The starting design is a 93-residue minibinder whose two long helices lie against ZapA, a cell division protein from Erythrobacteraceae. The effects on binding described here, like the structures, come from calculation and have yet to be tested at the bench.

Target sequence: MSEVKLLIGGREYMVACAEGEEAHVARLGETVDAKLQQLGSNLTARDAQNLLFAALLLADELHEQRGGASVDREEEVKRLRAALQDAEVDAAAARAEIETARRELDELRAKPGAGSPAPDLFRDPGLAPALERFADLLENCAEKLESKAAAH

Starting design: MSEEEEEEELAELLEIMEIIAQFLTAFAIFKEVIAWMQEVIEEVEKEIDEEGNEEEKEELKQMKEYLKILKRVADNLGKRMKKALKKILKKKK

Backbone model:
């Protein structure tokens, strides 16, 4: 059994791995860290989703490589996996809300209004609620992240 | 650092990544709508400049002001997210 040190998000993690797998695990950790650092620049929604999926796979691989740890350890990993699954369910729910609002906006775009002045678009009763839903979602995300930044 | 603290920090990292993924998804759609509204306003402006009445010109002006506000909201939220993320990454170094 070997151990590999991973640096993810500026924090160090010691991970047990099978002999000979040290380089693979190290590369996966570097990939996750690199993608996380890119989130502070011009990452797309697809890049962020790929990073979340990669992080979940890394967490799952770390659990498997620790292979049958003590009962106390196994219960802690189960709690982490359950928390990850809950987070994934919440993310799927948020994506569904976004898709619903997107469909509403797409319906507005499909309306025949090419010969109408811009005021008709502005007066559409569906436009403001859809924009408010996106602004609320964005505000929520910003507040959550700012709260994480303020915590020690 | 204890193993309990390490697992808690990994869970927190995954929560942060989820928040960012949700933000980026909604932000892309928000910016897409803003771009669409800009295109519509530009098309209507051509028509109104040619034969628009005063009521139509005033309504166009109001739409331009609304779009300007939406662009400021988007810019502010994007900057807030970047600033918060940079603080999180600096603390972890």
């Amino acid at each position: 059994m070997s151990e590999v040190k991973l640096l993810i998000g500026g924090r160090e993690y010691m991970v047990a791995c099978a002999e000979g797998e040290e380089a693979h695990v190290a590369r996966l950790g570097e990939t996750v860290d690199a993608k996380l650092q890119q989130l502070g620049s011009n990452l797309t929604a697809r890049d962020a989703q790929n990073l979340l999926f990669a992080a979940l796979l890394l967490a799952d691989e770390l659990h498997e490589q620790r292979g049958g740890a003590s009962v106390d350890r196994e219960e802690e990993v189960k709690r982490l996996r359950a928390a990850l699954q809950d987070a994934e369910v919440d993310a799927a729910a948020a994506r569904a809300e976004i898709e619903t609002a997107r469909r509403e906006l797409d319906e507005l775009r499909a309306k025949p209004g090419a010969g109408s002045p811009a005021p008709d678009l502005f007066r559409d009763p569906g436009l403001a609620p859809a924009l408010e839903r996106f602004a609320d979602l964005l505000e929520n995300c910003a507040e959550k992240l700012e709260s994480k930044a303020a915590a020690h | 650092m204890s193993e309990e603290e390490e697992e808690e920090e990994l869970a927190e990292l995954l929560e942060i990544m989820e928040i960012i993924a949700q933000f980026l998804t909604a932000f892309a759609i928000f910016k897409e709508v803003i771009a669409w509204m800009q295109e519509v306003i530009e098309e209507v402006e051509k028509e109104i400049d040619e034969e628009g009445n005063e009521e139509e010109k005033e309504e166009l002006k109001q739409m331009k002001e609304y779009l300007k506000i939406l662009k400021r909201v988007a810019d502010n939220l994007g900057k807030r997210m970047k600033k918060a993320l940079k603080k999180i990454l600096k603390k972890k170094k």

Hydrophobic side chains on both binder helices meet the target's C-terminal helical region, including Leu131, Phe134, Leu138 and Leu145. Salt bridges flank this surface, and the binder also reaches the target's N-terminal portion.

The first step is p.Glu9Gly/p.Glu18Asp/p.Ile19Val/p.Phe27Trp. Binder Glu9 pairs with target Arg11 and Glu18 has no regular partner, while Ile19 rests on target Cys141, Lys144 and Lys148, and Phe27 on Leu138. Predicted affinity decreases, and no reliable binding arrangement emerges. Glycine removes a charge and tends to destabilise helices, but any of the mutations could be responsible.

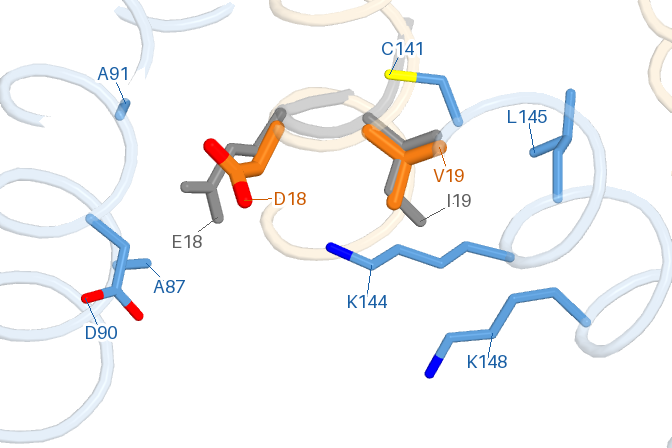
Positions of p.Ile19Val/p.Glu18Asp, overlaid on the earlier pose near target Ala91, Cys141, Lys144 and Lys148, with old side chains gray, new ones orange and target residues blue. These views use one predicted model apiece and draw its polar contacts as dashes; a bond that most other predictions lack is treated as absent in the text.

Next, p.Glu9Trp/p.Met63Phe/p.Tyr66Ile/p.Ala84Met again alters the binder's partner for target Arg11. Binder Met63 touches target Ala118, Pro119 and Phe122, Tyr66 shares Phe122, and Ala84 faces Leu145 and Glu146. The combination is predicted to weaken binding. Its placement is too uncertain to read contacts from, so crowding by the larger residues is only a possibility.

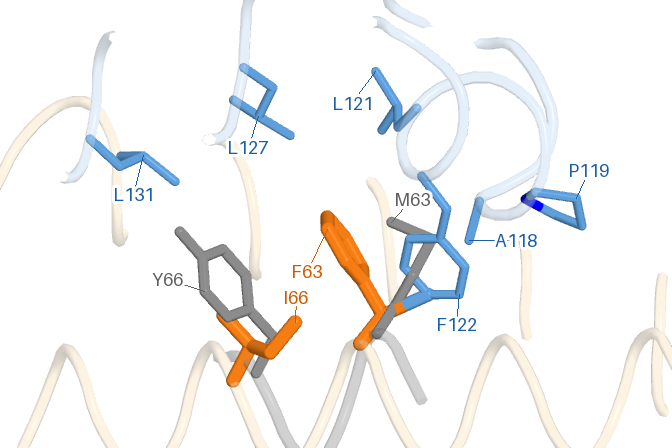
The p.Met63Phe/p.Tyr66Ile sites beside target Pro119, Phe122 and Leu131.

In p.Met1Trp/p.Met37Phe/p.Arg80Asp/p.Lys92His, binder Met1 starts without a stable contact and Met37 grazes target Leu131. Binder Arg80 bridges to target Glu139 and Glu146, and Lys92 lies by Gly9 and Arg11. The result is a predicted loss, with no dependable model of the complex. Aspartate at 80 would face two acids, a plausible source of repulsion.

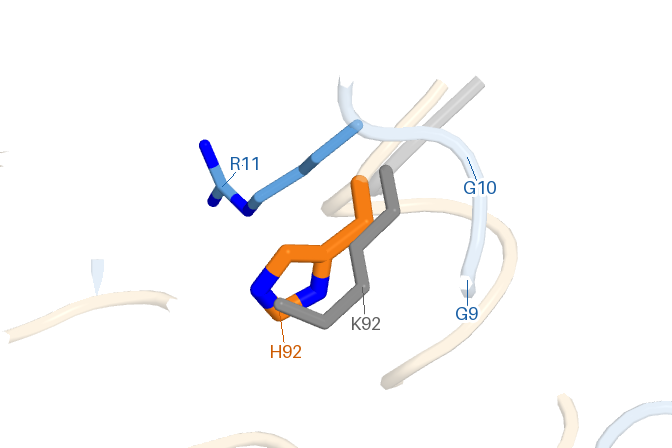
The p.Lys92His mutation overlaid on the earlier pose, by target Gly9, Gly10 and Arg11.

The step p.Ile20Met/p.Phe23Ile/p.Met63Trp/p.Lys92Gln revisits binder Met63, near target Phe122, and Lys92, near target Arg11. It also replaces Ile20, which contacts target Leu39, and Phe23, which covers Leu138 and Cys141. This is predicted to be damaging. The binder finds no well-defined position, leaving the cause unresolved.

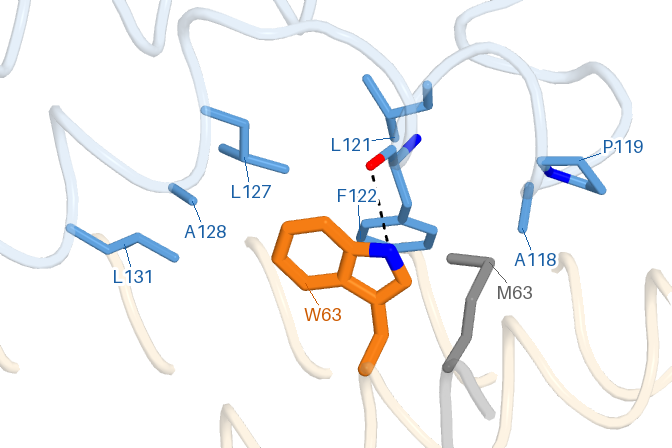
The p.Met63Trp site among target Pro119, Phe122 and Leu127.

With p.Glu7Asp/p.Val33Phe, the binder changes a glutamate paired with target Arg73 and a valine touching only target Leu131. Predicted affinity increases greatly, making this the best design so far. The binder shifts, and Phe33 reaches target Leu105, Leu108, Arg109, Leu127 and Leu131. Binder Asp7 gives up the salt bridge and sits by target Leu80 and the like-charged Glu76, while binder Glu18 gains a bridge to target Arg95. The ring filling a leucine-rich pocket is the likeliest explanation, although neither mutation is tested alone.

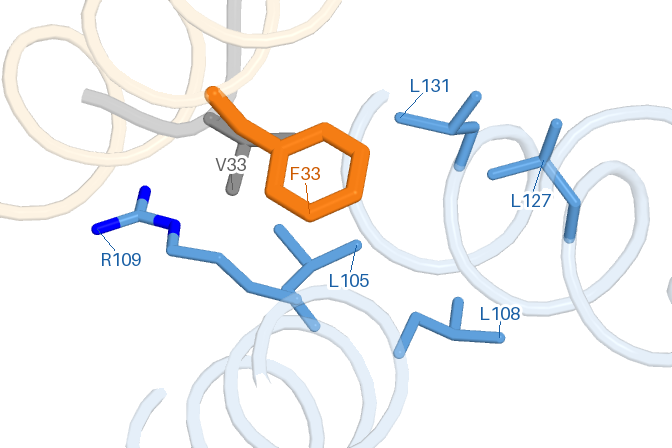
The p.Val33Phe site with target Leu105, Leu108, Arg109, Leu127 and Leu131.

On this new background comes p.Glu4Lys/p.Leu10Ala/p.Thr25Glu/p.Leu77Asp. Binder Glu4 brushes target Glu76, Leu10 contacts Leu62, Thr25 skims Gln38 and Leu39, and Leu77 lies on Leu138 and Glu139. A large predicted loss follows. Lys4 and Ala10 have no lasting contacts, and Glu25 meets target Ile98. Asp77 puts a charge against target Leu138 and beside the acidic Glu139, probably a poor exchange for leucine.

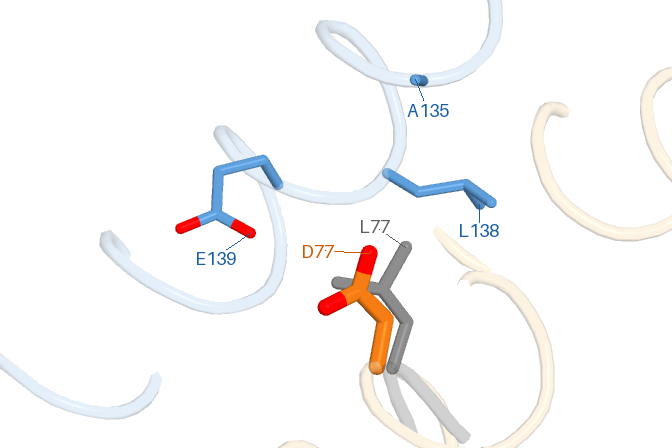
The p.Leu77Asp site by target Ala135, Leu138 and Glu139, with the earlier binder overlaid on the new pose.

The pair p.Phe23Gln/p.Glu32Asp replaces the binder's ring on target Leu138 and Cys141 and shortens the acid now paired with target Arg109. It is predicted to weaken binding sharply. Asp32 keeps its salt bridge. Gln23 hydrogen-bonds to the backbone of target Cys141 and touches Leu145 but leaves Leu138, and binder Ile16 and Ile19 each lose a contact. A polar bond seemingly cannot make up for the hydrophobic packing surrendered here.

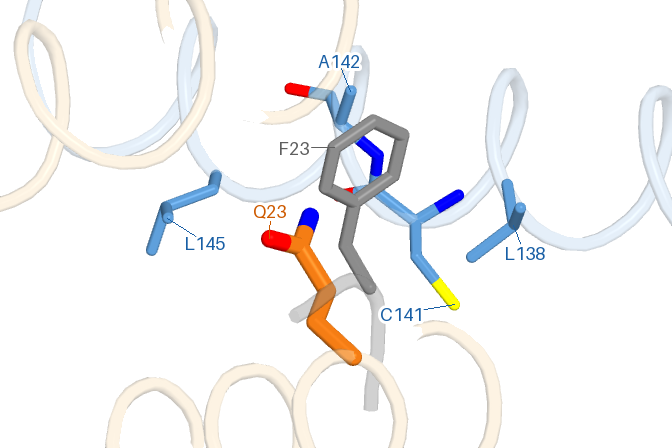
The p.Phe23Gln site facing target Leu138, Cys141 and Leu145.

In p.Glu3Pro/p.Asp7Ala/p.Glu32Asp/p.Met63Gln, binder Glu3 and Asp7 both start near target Glu76, with Asp7 also on Leu80. Binder Glu32 pairs with target Arg109, and Met63 contacts Pro119 and Phe122. The set is predicted to be advantageous and becomes the best design so far. In a shifted pose, Pro3 and Ala7 lightly touch target Ala59 and Leu52 respectively, Asp32 retains Arg109, and Gln63 retains Phe122. Binder Glu4 gains a bridge to target Arg73. Reduced repulsion may contribute, though binder Glu8 now approaches target Glu76. The presence of Asp32 here also points to Gln23 as the liability in the previous step.

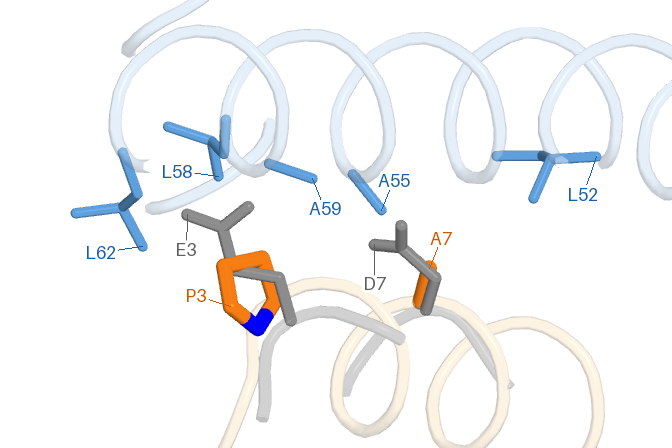
The p.Glu3Pro/p.Asp7Ala sites near target Leu52, Ala55 and Ala59, with the earlier binder overlaid on the new pose.

From there, p.Ala11Leu/p.Trp36Tyr changes binder Ala11, which has no consistent partner, and Trp36, which spans target Arg109, Pro112 and Leu121. The pair is predicted to be tolerated, leaving affinity about level, and is not kept. Leu11 reaches target Leu84, while the smaller Tyr36 ring holds Arg109 and Leu121 but loses Pro112. Small gains and losses may cancel.

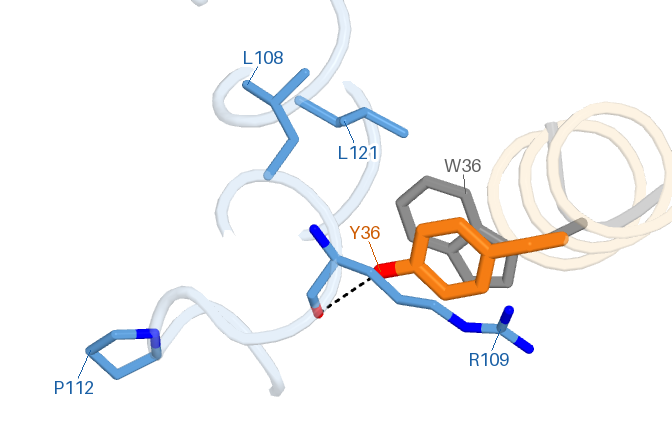
The p.Trp36Tyr site beside target Arg109, Pro112 and Leu121.

The step p.Glu12Leu/p.Trp36Tyr combines the same tryptophan replacement with a change to binder Glu12, which lies against target Lys148. Predicted affinity decreases steeply, and the complex cannot be modelled with any assurance. Since Tyr36 was accommodated alongside Leu11, suspicion falls on Leu12, which removes an acid from beside a lysine.

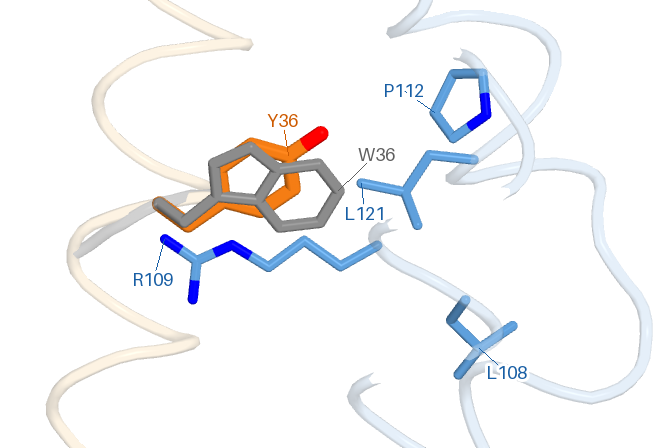
The p.Trp36Tyr mutation overlaid on the earlier pose, near target Leu108, Arg109, Pro112 and Leu121.

Before p.Ile19Asp/p.Asp32Glu/p.Ala84Ile/p.Leu85Trp, binder Ile19 contacts target Cys141, Lys144 and Leu145, and Asp32 pairs with Arg109. Binder Ala84 faces target Leu145 and Glu146, and Leu85 just reaches Leu145. The mutations are predicted to be very damaging. Asp19 bridges to target Lys144 and Lys148, Glu32 adds Arg102, Ile84 keeps the alanine's partners, and Trp85 meets Ala16. However, the pose moves, parting binder Phe30 from target Leu131 and binder Phe33 from target Leu108. The extra salt bridges apparently do not offset the disturbed packing.

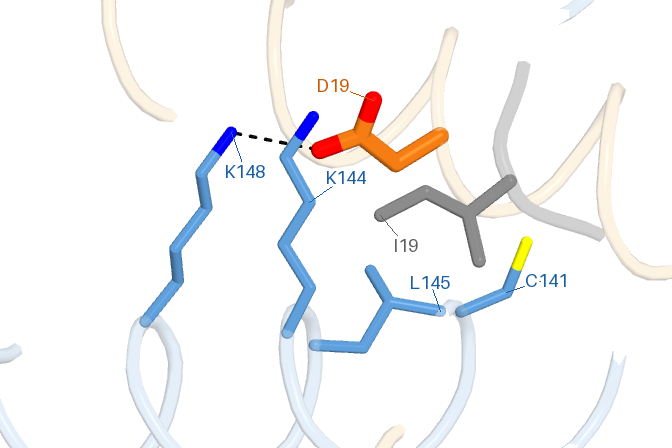
The p.Ile19Asp site with target Cys141, Lys144, Leu145 and Lys148.

Next is p.Pro3Arg/p.Glu15Gln/p.Ile20Ala/p.Phe33Tyr. Binder Pro3 and Ile20 make glancing contacts with target Ala59 and Leu145, Glu15 bridges to Lys148, and Phe33 sits among Leu105, Leu108, Leu127 and Leu131. The predicted loss is large. Arg3 grazes target Asp60 and Arg73, Gln15 makes a hydrogen bond in place of the salt bridge, and Ala20 loses contact. Tyr33 hydrogen-bonds to target Asp106 and the Leu105 backbone, abandoning the other leucines. Its hydroxyl may be ill suited to this nonpolar pocket.

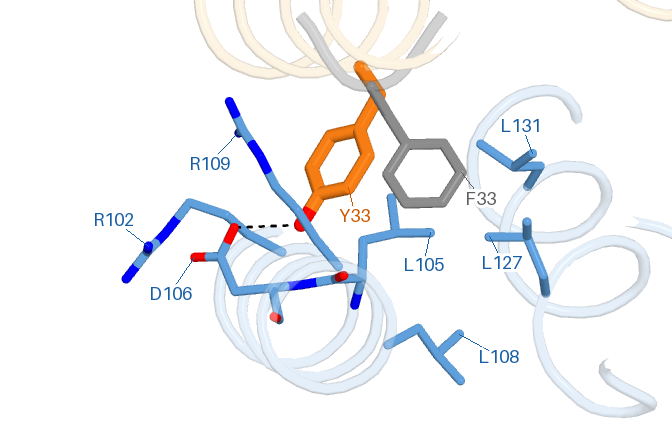
The p.Phe33Tyr site with target Leu105, Asp106, Arg109 and Leu131.

The pair p.Phe33Met/p.Lys91Trp alters the same pocket residue together with binder Lys91, which hydrogen-bonds to the backbone of target Ala149 and Ala151. It is predicted to weaken binding substantially. The binder moves, Met33 touches only target Leu105, and Trp91 trades the hydrogen bonds for packing on His152. Flexible methionine probably fills the pocket less well than a ring, though the cost at 91 cannot be separated.

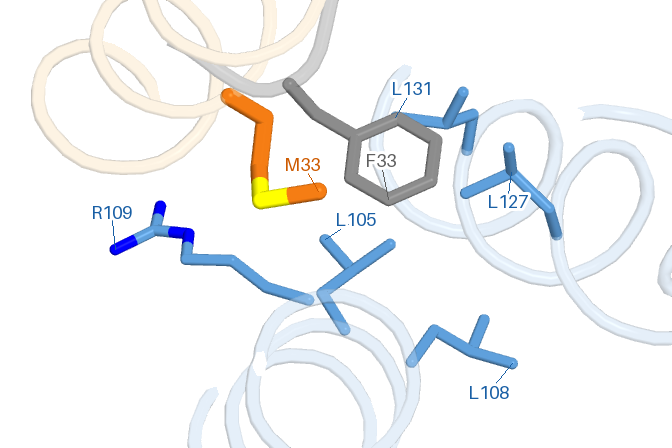
The p.Phe33Met site among target Leu105, Leu108, Leu127 and Leu131.

In p.Glu12Val/p.Glu18Met/p.Ala21Glu/p.Phe33Tyr, binder Glu12 starts against target Lys148, Glu18 on Ala91 and bridged to Arg95, Ala21 at the edge of Arg95, and Phe33 in its leucine pocket. Predicted affinity falls markedly. Val12 and Glu21 only skim target His152 and Arg46, and Met18 moves to Ala87. This time Tyr33 retains the leucines apart from target Leu108, so the removal of two acids from basic partners may matter as much as the hydroxyl.

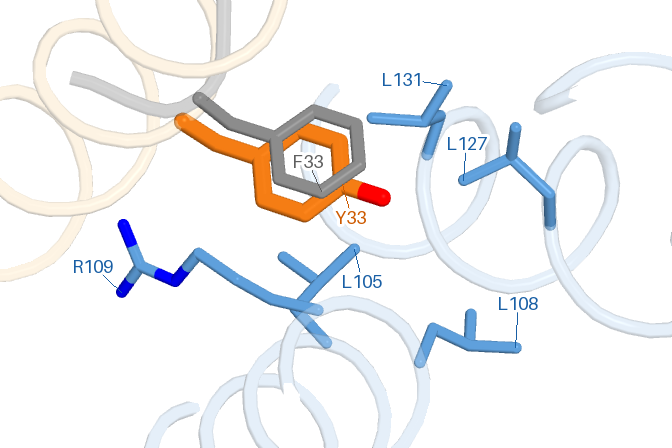
The p.Phe33Tyr site beside target Leu105, Leu108, Leu127 and Leu131.

The step p.Ile16Ser/p.Gln22Asn shortens binder Ile16, on target Leu145 and Lys148, and Gln22, on target Ile98. Predicted binding is essentially unchanged, and the pair is not adopted. Ser16 keeps only faint contact, while Asn22 holds Ile98 and adds a hydrogen bond to the backbone of target Ala91. That bond, and closer packing of binder Ile20 on target Leu145, may compensate.

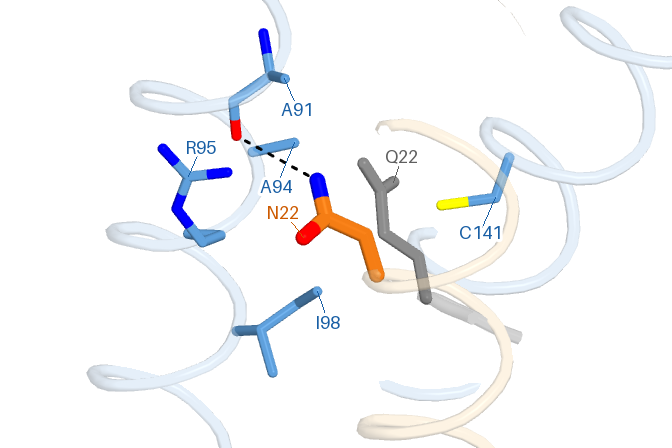
The p.Gln22Asn site near target Ala91, Arg95 and Ile98.

The best design overall therefore carries p.Glu3Pro/p.Glu7Ala/p.Glu32Asp/p.Val33Phe/p.Met63Gln, accumulated in the fifth and eighth steps. Its modelled interface is well defined, and it is predicted to bind far more strongly than the starting design.

Final design: MSPEEEAEELAELLEIMEIIAQFLTAFAIFKDFIAWMQEVIEEVEKEIDEEGNEEEKEELKQQKEYLKILKRVADNLGKRMKKALKKILKKKK

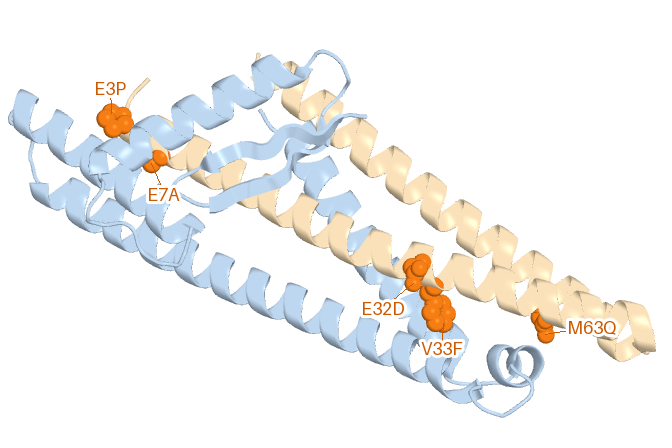
The final complex, with the target pale blue, the binder pale orange and side chains differing from the start as orange spheres.

For this target, the predictions favor a continuous hydrophobic face. Binder position 33 fares best as phenylalanine among target Leu105, Leu108, Leu127 and Leu131. Binder Phe23, Phe27, Phe30 and Leu77 surround target Leu138, with Ile19, Met81 and Ile88 continuing onto target Leu145 and an aromatic residue at 36 covering target Leu121. Around this face they favor complementary charge: acids at binder 12 and 15 by target Lys148, at 18 by Arg95 and at 32 by Arg109, and arginine at 80 by Glu139 and Glu146. Binder positions 16 and 22 appear more permissive. The changes to avoid, though each is seen only alongside others, are polar or charged residues at binder 19, 23 and 77, tyrosine or methionine at 33, hydrophobic replacements at 12, and charge reversal at 80. Added hydrogen bonds or salt bridges are not predicted to repay a loss of central packing.